# Reading the interface between a minibinder and a DNA repair methyltransferase

The target is a bacterial methylated-DNA--[protein]-cysteine S-methyltransferase, or possibly one domain of it: MPYPERPLAAALFDTAIGPCAIAWSAVGVLRFQLPEDGAEATLARITRPYRGEPVAPAEPTFDIGKAIARIQAHLAGDLDDLRWIPLDTTTIPEFHRAVYTVTRAIAPGHTLSYGEVAARVGMPNASQAVGQAMGRNPIPLIIPCHRVLAADHALHGFSAHGGLTTKQRLLEIERTPGFGEPTLF

The starting design is a minibinder of 71 residues: MTRIDRIQEELVKELKREGLMTPKNAKKMEKKFEEAVKKHGLSNEDTFELAYRIYGSYEDHIEEERRRKRQ

Here is the predicted structure of the unmutated complex.
Amino acid sequence: MPYPERPLAAALFDTAIGPCAIAWSAVGVLRFQLPEDGAEATLARITRPYRGEPVAPAEPTFDIGKAIARIQAHLAGDLDDLRWIPLDTTTIPEFHRAVYTVTRAIAPGHTLSYGEVAARVGMPNASQAVGQAMGRNPIPLIIPCHRVLAADHALHGFSAHGGLTTKQRLLEIERTPGFGEPTLF
Amino acid sequence: MTRIDRIQEELVKELKREGLMTPKNAKKMEKKFEEAVKKHGLSNEDTFELAYRIYGSYEDHIEEERRRKRQ
């Protein structure tokens, strides 16, 4: 896998849901990109729209190849909670980091509400702030924002758009109750 | 305040003004969300972020309404 000489060490790879991209430092994954409008757009998104400080080309201290392989397997239905993958969270604000720690503990096939996440970080009634953190998640899938849902599940039908269709698809792949299987009620 | 902050604020205000922030209006909220995405030409990434922000705003609104009714 070639490492770009640009500010991020990054790779593009195929999955069952389309091309994904991953960016990393020596110590962990910095960013993940779910599919956009094809492979070129996906790679551009991870390297350009997330411009922070340049990340020097890195020789990782963790097995990026294994991380990619397990992500591919997960998306093909051989599930993995992906919690073993080291993350580099140095650019993530402290509150968002706390929210992502709670979120990352949600196993595949399980969900929490925005209010439940807010309560677990010690800020009940801060569901809007949790929503903001979910929407700004630089490492989706590995930090599983798709597993944080509205309490009544009513709003999971924002499905007309690519990123939101992907959330629905991830929940289906993970065999989350109420997604992908017909139910009588 | 960011562009997405302003768009979120505008959409939440519209949804509240029209009384749409309820479970029974999920399809109408989706339609308003889609209109905002088109109006502002949002990328998939920005659309994803806005959706999550609206989900959180909705849950705070619903809980606020529950507390008000208990008084």
């Amino acid at each position: 896998m070639p490492y770009p000489e640009r500010p991020l060490a990054a790779a593009l790879f195929d999955t069952a849901i389309g091309p994904c991209a991953i960016a990393w430092s020596a110590v962990g994954v910095l960013r993940f990109q779910l599919p956009e409008d094809g492979a070129e757009a996906t790679l551009a998104r991870i390297t350009r729209p997330y411009r922070g400080e340049p990340v020097a080309p890195a020789e990782p201290t963790f097995d990026i190849g294994k991380a990619i392989a397990r992500i591919q397997a997960h998306l093909a239905g051989d599930l993995d909670d992906l919690r073993w993958i080291p993350l580099d969270t140095t650019t993530i604000p402290e509150f968002h980091r706390a929210v992502y720690t709670v979120t990352r503990a949600i196993a595949p096939g399980h969900t929490l509400s925005y209010g439940e996440v807010a309560a677990r970080v010690g800020m009940p009634n801060a569901s809007q702030a949790v929503g903001q953190a979910m929407g700004r998640n630089p490492i989706p899938l590995i930090i599983p924002c798709h597993r944080v849902l509205a309490a009544d599940h009513a709003l999971h039908g924002f499905s007309a758009h690519g990123g939101l269709t992907t959330k629905q698809r991830l929940l289906e792949i993970e065999r989350t109750p109420g997604f992908g299987e017909p139910t009588l009620f | 305040m960011t562009r997405i902050d302003r768009i979120q604020e505008e959409l939440v205000k519209e949804l509240k003004r029209e009384g749409l922030m309820t479970p029974k209006n999920a399809k109408k909220m989706e339609k308003k969300f889609e209109e905002a995405v088109k109006k502002h030409g949002l990328s998939n990434e920005d659309t994803f972020e806005l959706a999550y922000r609206i989900y959180g705003s909705y849950e705070d609104h619903i809980e606020e309404e529950r507390r008000r009714k208990r008084q």

The binder meets the target mainly through its third helix. That helix runs from target R45, past a patch containing M134, G135, C145 and K167, to the region around Y114, G115, S127 and Q128. Alongside lies a target loop carrying L155 and F158, which the binder's second helix also touches.

All structures and binding outcomes here are computed, and none has been tested at the bench. Each trial mutates the incumbent, meaning the best design so far, and is compared with it.

## Along the third helix

Trial 1 changes S to D at position 43, in the loop just before the third helix, where the serine hydrogen-bonds to target R45. Computed binding hardly moves, and the starting design remains the incumbent. Aspartate could in principle pair with the arginine, but it makes no lasting contact with the target. Putting opposite charges near each other does not guarantee a salt bridge.

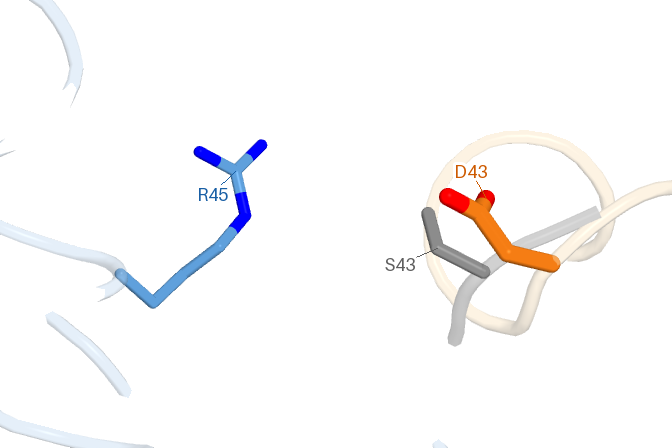
S to D at position 43 beside target R45, with the old side chain in gray, the new one in orange and the target in blue. The close-ups each come from a single predicted structure, whose polar contacts are dashed; the discussion ignores those that don't recur across predictions.

Trial 2 combines Y to W at position 55 with E to R at position 59. The tyrosine lies against target Y114, L155 and F158, while the glutamate hydrogen-bonds to the backbone of target Y114 and G115. The pair is predicted to bind far worse and is dropped. The model cannot place this variant reliably, so there are no new contacts to read. Added bulk, reversed charge or both could be responsible.

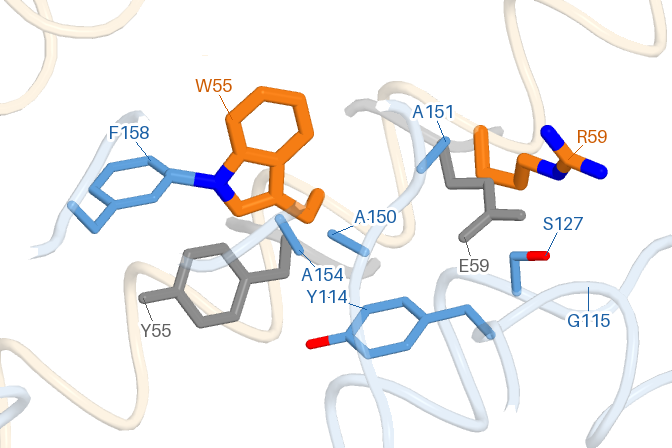
Y to W at position 55 and E to R at position 59, with target Y114, G115, S127 and F158.

Trial 3 makes the mutation R to N at position 67, whose arginine hydrogen-bonds to target N125. By the model, the variant is about as likely to bind as the incumbent, which stays. The shorter asparagine finds no regular partner, suggesting that this bond near the end of the helix contributes little.

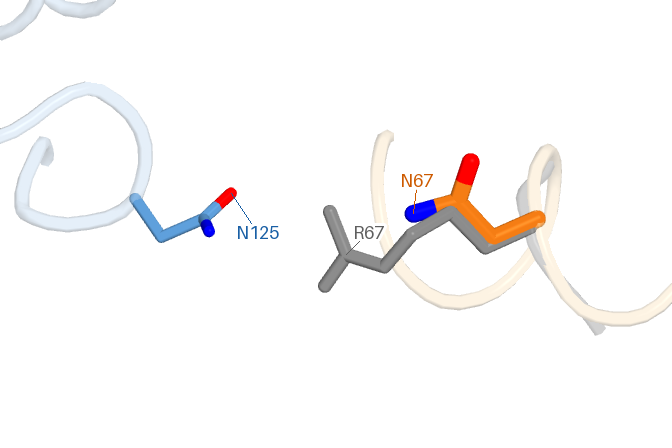
R to N at position 67, next to target N125.

## The second helix and the target's F158 loop

In trial 4 the mutation is E to L at position 30, where the glutamate rests against target F158. It is computed to be neutral and is not kept. Leucine touches target G157 as well as F158, but a more hydrophobic neighbor for that ring apparently offers no net advantage here.

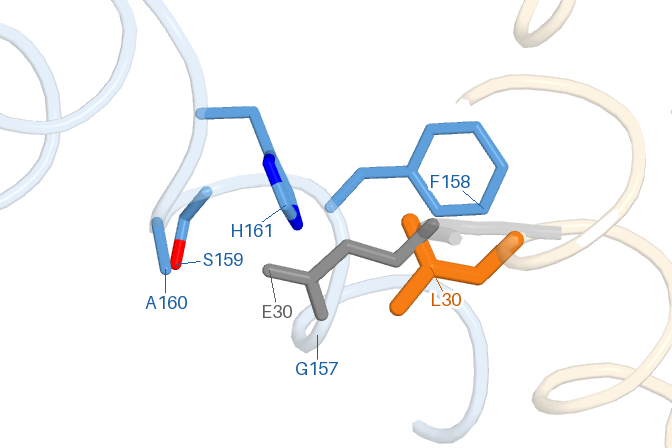
E to L at position 30, along the target loop from G157 to H161.

Trial 5 takes F to Y at position 33, another binder residue in contact with target F158. Predicted binding stays level, so phenylalanine remains. The tyrosine touches target F158 and L164. Elsewhere, binder Q8 meets target Q128, and binder E30 hydrogen-bonds to the backbone of target S159. Either ring seems to serve, and extra contacts need not mean a better design.

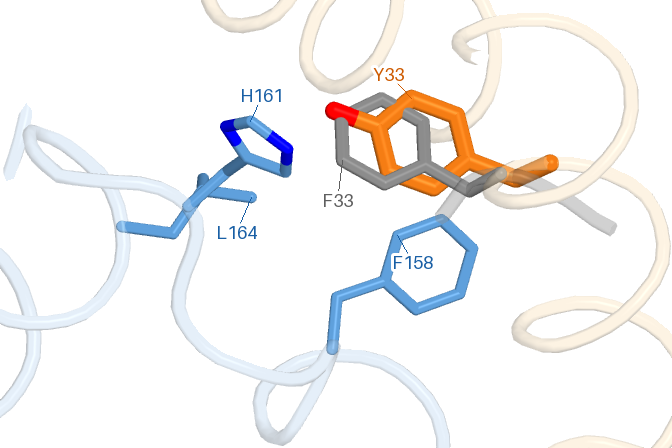
F to Y at position 33, with target F158, H161 and L164.

## Around target Y114

Trial 6 makes E to R at position 59 on its own. Besides bonding to the backbone of target Y114 and G115, the glutamate lies against target S127. Computed binding falls sharply, and the mutation is rejected. No dependable bound arrangement emerges. Target Y114 and G115 begin a helix, where exposed backbone NH groups typically welcome a hydrogen-bond acceptor, so a long, positive donor is probably a poor match. This mutation suffices to explain trial 2, leaving the effect of tryptophan there unknown.

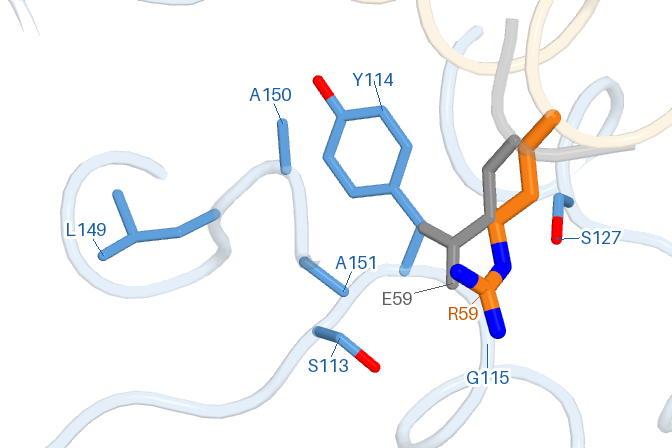
E to R at position 59, with target S113, Y114, G115 and S127.

Trial 7 changes G to N at position 56, where the glycine only grazes target Y114, S127, Q128 and G131. The variant is predicted to bind worse, and glycine stays. Its placement on the target is uncertain. One plausible reading is that the binder helix passes so close to the target here that an asparagine has no room.

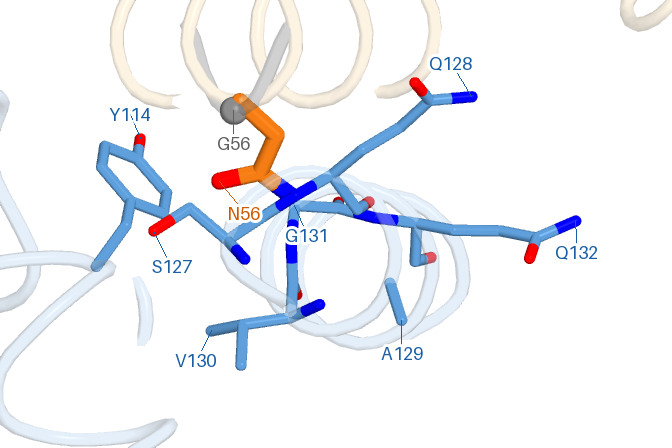
G to N at position 56, overlaid on the incumbent's pose near target Y114, S127, Q128 and G131.

Trial 8 tries G to L at position 56, replacing the same lightly touching glycine with a nonpolar residue. This is computed to be unfavorable and is set aside. Again the model settles on no clear complex. Since polar and nonpolar replacements both do worse, even though leucine usually suits a helix better than glycine, size is the likelier problem.

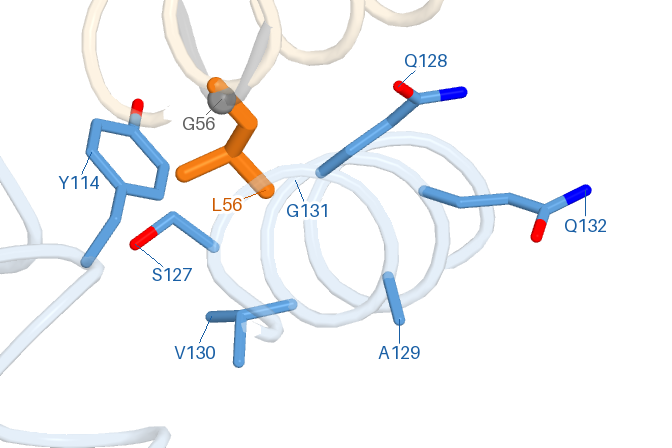
G to L at position 56, overlaid on the incumbent's pose near target Y114, S127, Q128 and G131.

Trial 9 makes E to Q at position 59, removing the charge from the side chain that bonds to the backbone of target Y114 and G115. Computed binding is essentially unchanged, and glutamate is retained. Glutamine still touches target Y114, G115 and S127, but hydrogen-bonds to the backbone of target A151 instead. A negative charge therefore seems dispensable when the replacement is similar in shape and can still form hydrogen bonds.

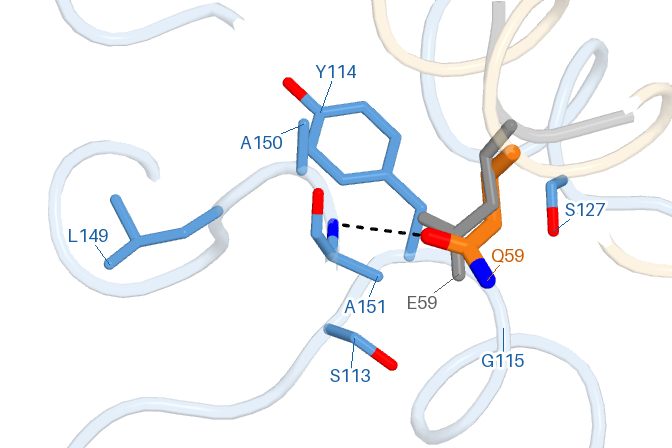
E to Q at position 59, with target Y114, G115, S127 and A151.

Trial 10 changes Y to E at position 55, whose ring sits among target Y114, L155 and F158. The variant is predicted to bind far better and becomes the incumbent. Glutamate gives up F158 but keeps contact with Y114 and L155, and it adds a hydrogen bond to target Y114 and a salt bridge with target K167. The likely lesson is that a site lined with rings can also hold polar groups, which an acid satisfies better than another ring does.

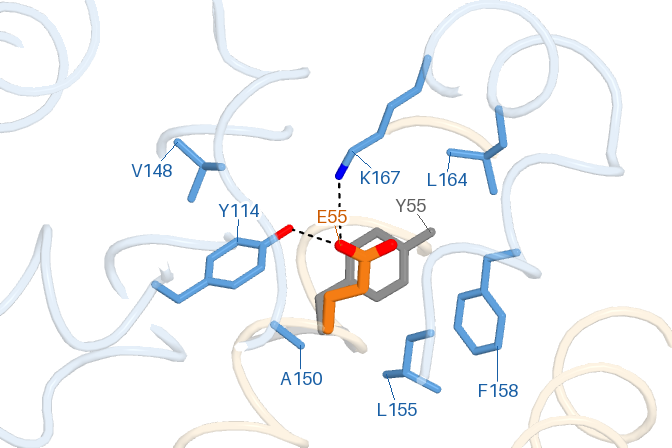
Y to E at position 55, among target Y114, L155, F158 and K167.

## From target R45 toward K167

With binder E55 in place, trial 11 changes E to S at position 45. This glutamate forms salt bridges with target R45 and R48. Computed binding goes up, and the serine is carried forward. Its side chain hydrogen-bonds to target Q33, E36 and R45, and the backbones of binder N44 and S45 both bond to target E36. Contacts also shift farther along the helix, with a gain at binder E55 and losses at binder Y52 and D60. A neutral residue may let the start of the helix settle against target E36, which a glutamate would tend to repel.

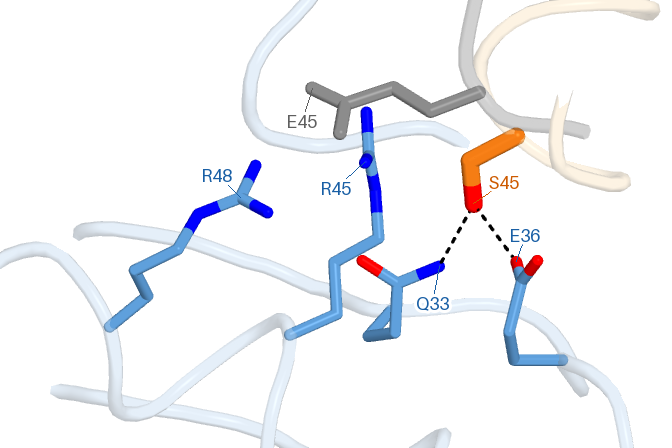
E to S at position 45, with target Q33, E36, R45 and R48.

Trial 12 pairs F to I at position 48 with E to D at position 49. In the incumbent, these residues touch target T166 and G135, respectively. The model finds binding neither more nor less likely, and neither mutation is adopted. Each smaller side chain keeps its predecessor's partner, which may explain why the pair is tolerated.

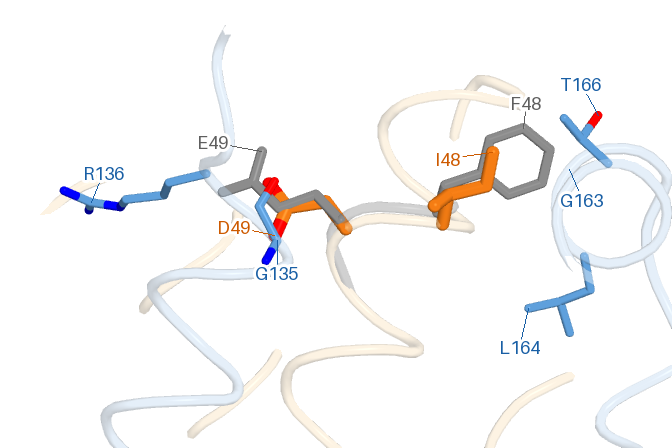
F to I at position 48 and E to D at position 49, with target G135, R136 and T166.

Trial 13 joins D to S at position 46 with E to D at position 55. Binder D46 forms a salt bridge with target R45, while binder E55 pairs with target K167 and hydrogen-bonds to target Y114 and the G157 backbone. The combination is computed to be strongly unfavorable, so the incumbent stands. There is no trustworthy model of the new contacts. Aspartate may be too short to reach the partners of E55, but the loss of the acid at position 46 could also matter.

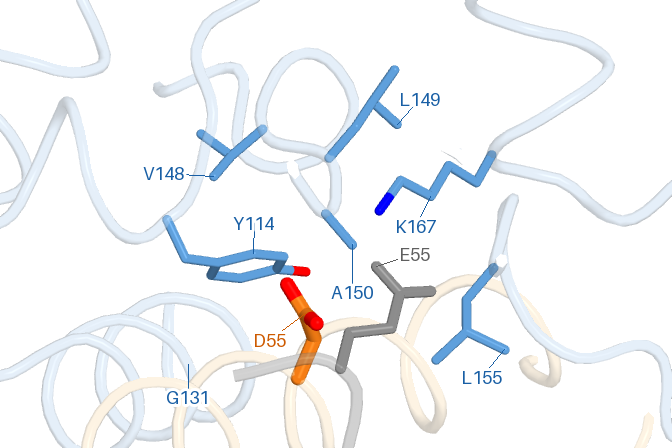
E to D at position 55, overlaid on the incumbent's pose near target Y114, L155 and K167.

## Between target C145 and F158

Trial 14 makes A to L at position 51 and Y to F at position 52. The alanine touches target F158. The tyrosine nestles against target M134, G135, C145, H146 and K167 and hydrogen-bonds to the H146 backbone. Together the mutations are predicted to bind better, and both enter the incumbent.

Leucine reaches target T165 and K167 as well as F158, while phenylalanine keeps the tyrosine's neighbors without its hydrogen bond. Elsewhere, binder M29 gains contact with target F158 as binder I54 loses it, and binder Q8 and E34 hydrogen-bond to target Q132 and S159, respectively. The gain could come from filling space at position 51, from no longer burying a hydroxyl at position 52, or from both.

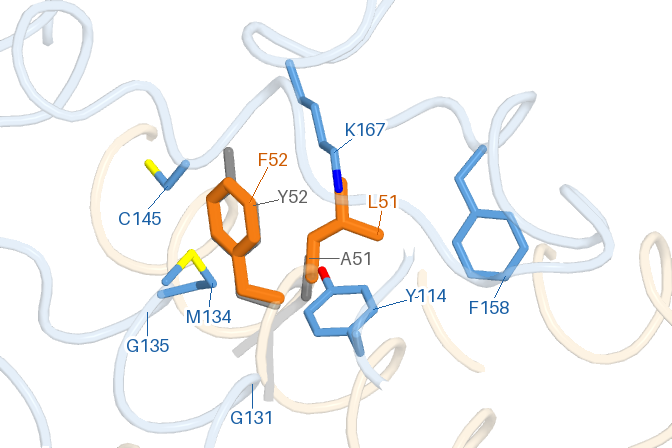
A to L at position 51 and Y to F at position 52, with target M134, G135, C145, F158 and K167.

Trial 15 changes L to R at position 51, replacing the leucine that lies against target F158, T165 and K167. Computed binding holds steady, and leucine stays. Arginine trades those contacts for a hydrogen bond to the backbone of target L155, while binder M29 and E30 lose contacts with the same target loop. Leucine's particular fit thus appears not to be essential.

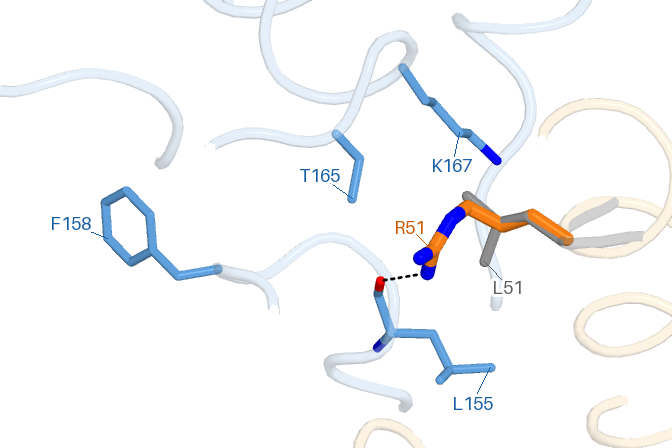
L to R at position 51, with target L155, F158, T165 and K167.

## Across the binding face of the third helix

Trial 16 tries S to H at position 45, where the serine hydrogen-bonds to target Q33 and E36 and touches target R45. The variant is predicted to bind about equally well and is not taken forward. Histidine keeps the bond from its backbone to target E36 and hydrogen-bonds to target R45, while binder D46 loses its salt bridge. Since a larger residue is tolerated, the gain in trial 11 may owe more to removing a negative charge than to serine's small size.

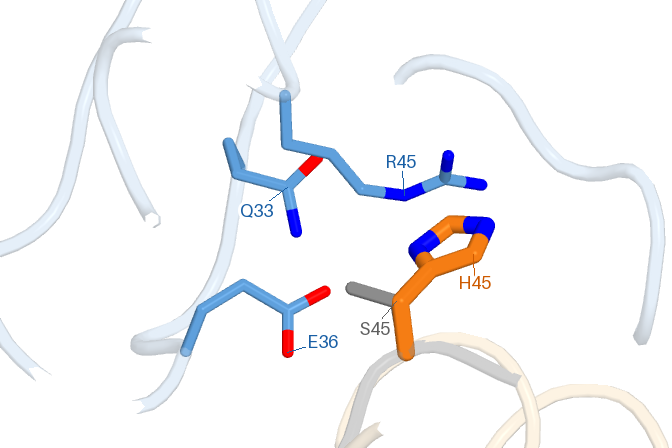
S to H at position 45, with target Q33, E36 and R45.

Trial 17 combines L to E at position 51 with D to T at position 60. The leucine contacts target F158, T165 and K167, and the aspartate leans on target Q128. The computed effect is negligible, leaving the incumbent in place. Glutamate keeps the leucine's neighbors and hydrogen-bonds to target T165, while threonine bonds to the backbone of target Q128. Gains and losses elsewhere may roughly cancel, as might the effects of the two mutations.

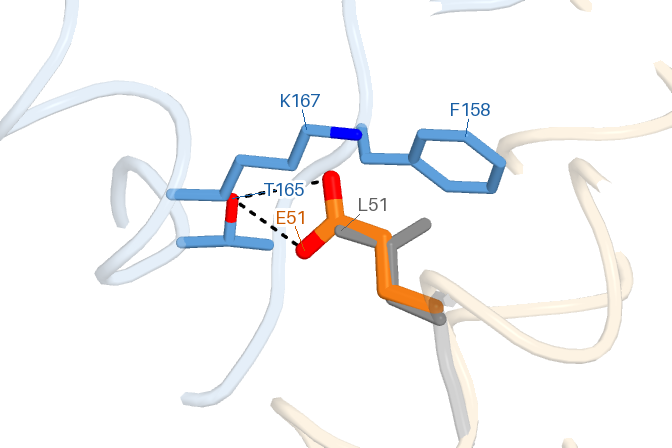
L to E at position 51, with target F158, T165 and K167.

Trial 18 makes S to Q at position 45 and E to Y at position 59. The serine bonds to target Q33 and E36, and the glutamate to target S113 and the backbone of Y114, G115 and A151. By the model this variant is less likely to bind, and it is discarded. Glutamine keeps the bond to Q33 and its own backbone bond to E36, but lacks the side-chain bond to E36. Tyrosine stays bonded to S113 yet makes none of the glutamate's bonds to the target backbone. That loss is a plausible cause, although neither mutation is isolated and binder Q8, E34 and T47 also lose hydrogen bonds.

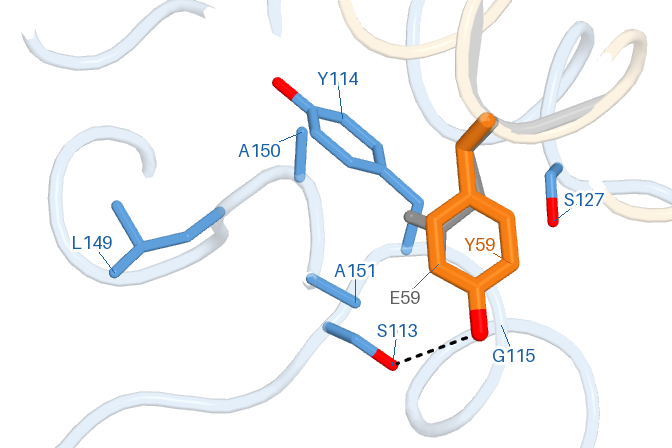
E to Y at position 59, with target S113, Y114, G115, S127 and A151.

## The interface as a whole

The best design overall is the one from trial 14, which is predicted to bind far better than the start. It carries E to S at position 45, A to L at position 51, Y to F at position 52 and Y to E at position 55.

Its sequence is: MTRIDRIQEELVKELKREGLMTPKNAKKMEKKFEEAVKKHGLSNSDTFELLFRIEGSYEDHIEEERRRKRQ

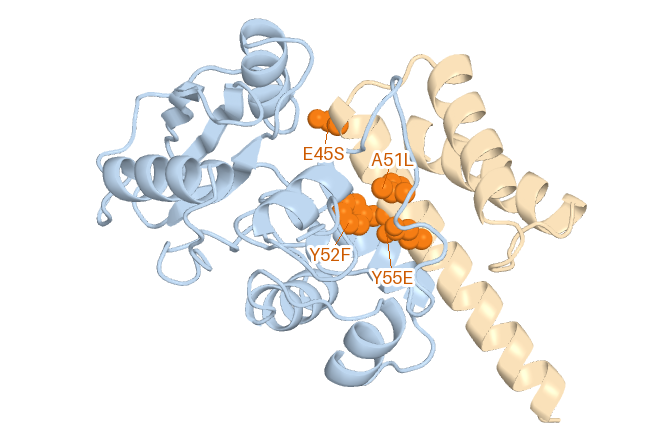
The final complex, with the target in pale blue, the binder in pale orange and the side chains that differ from the start as orange spheres.

The predictions favor a binder whose third helix matches the polar groups around target Y114. The clearest preference is for glutamate at position 55, within reach of target Y114 and K167. Position 56 does best as glycine, probably because space is tight, and position 59 suits glutamate or glutamine, each able to bond to the target backbone. At position 45, serine or histidine is favored over glutamate beside target E36. Leucine at 51 and phenylalanine at 52 are favored as a pair, with the ring against target M134 and C145, although position 51 also accepts long charged side chains. The second helix covers target F158, and the mutations tried there, like those at positions 43, 48, 49 and 67, make little predicted difference.

The changes to avoid, by the model, are arginine at position 59 and added bulk at position 56. Aspartate at 55 and tyrosine at 59 also deserve caution, though each appears only alongside another mutation.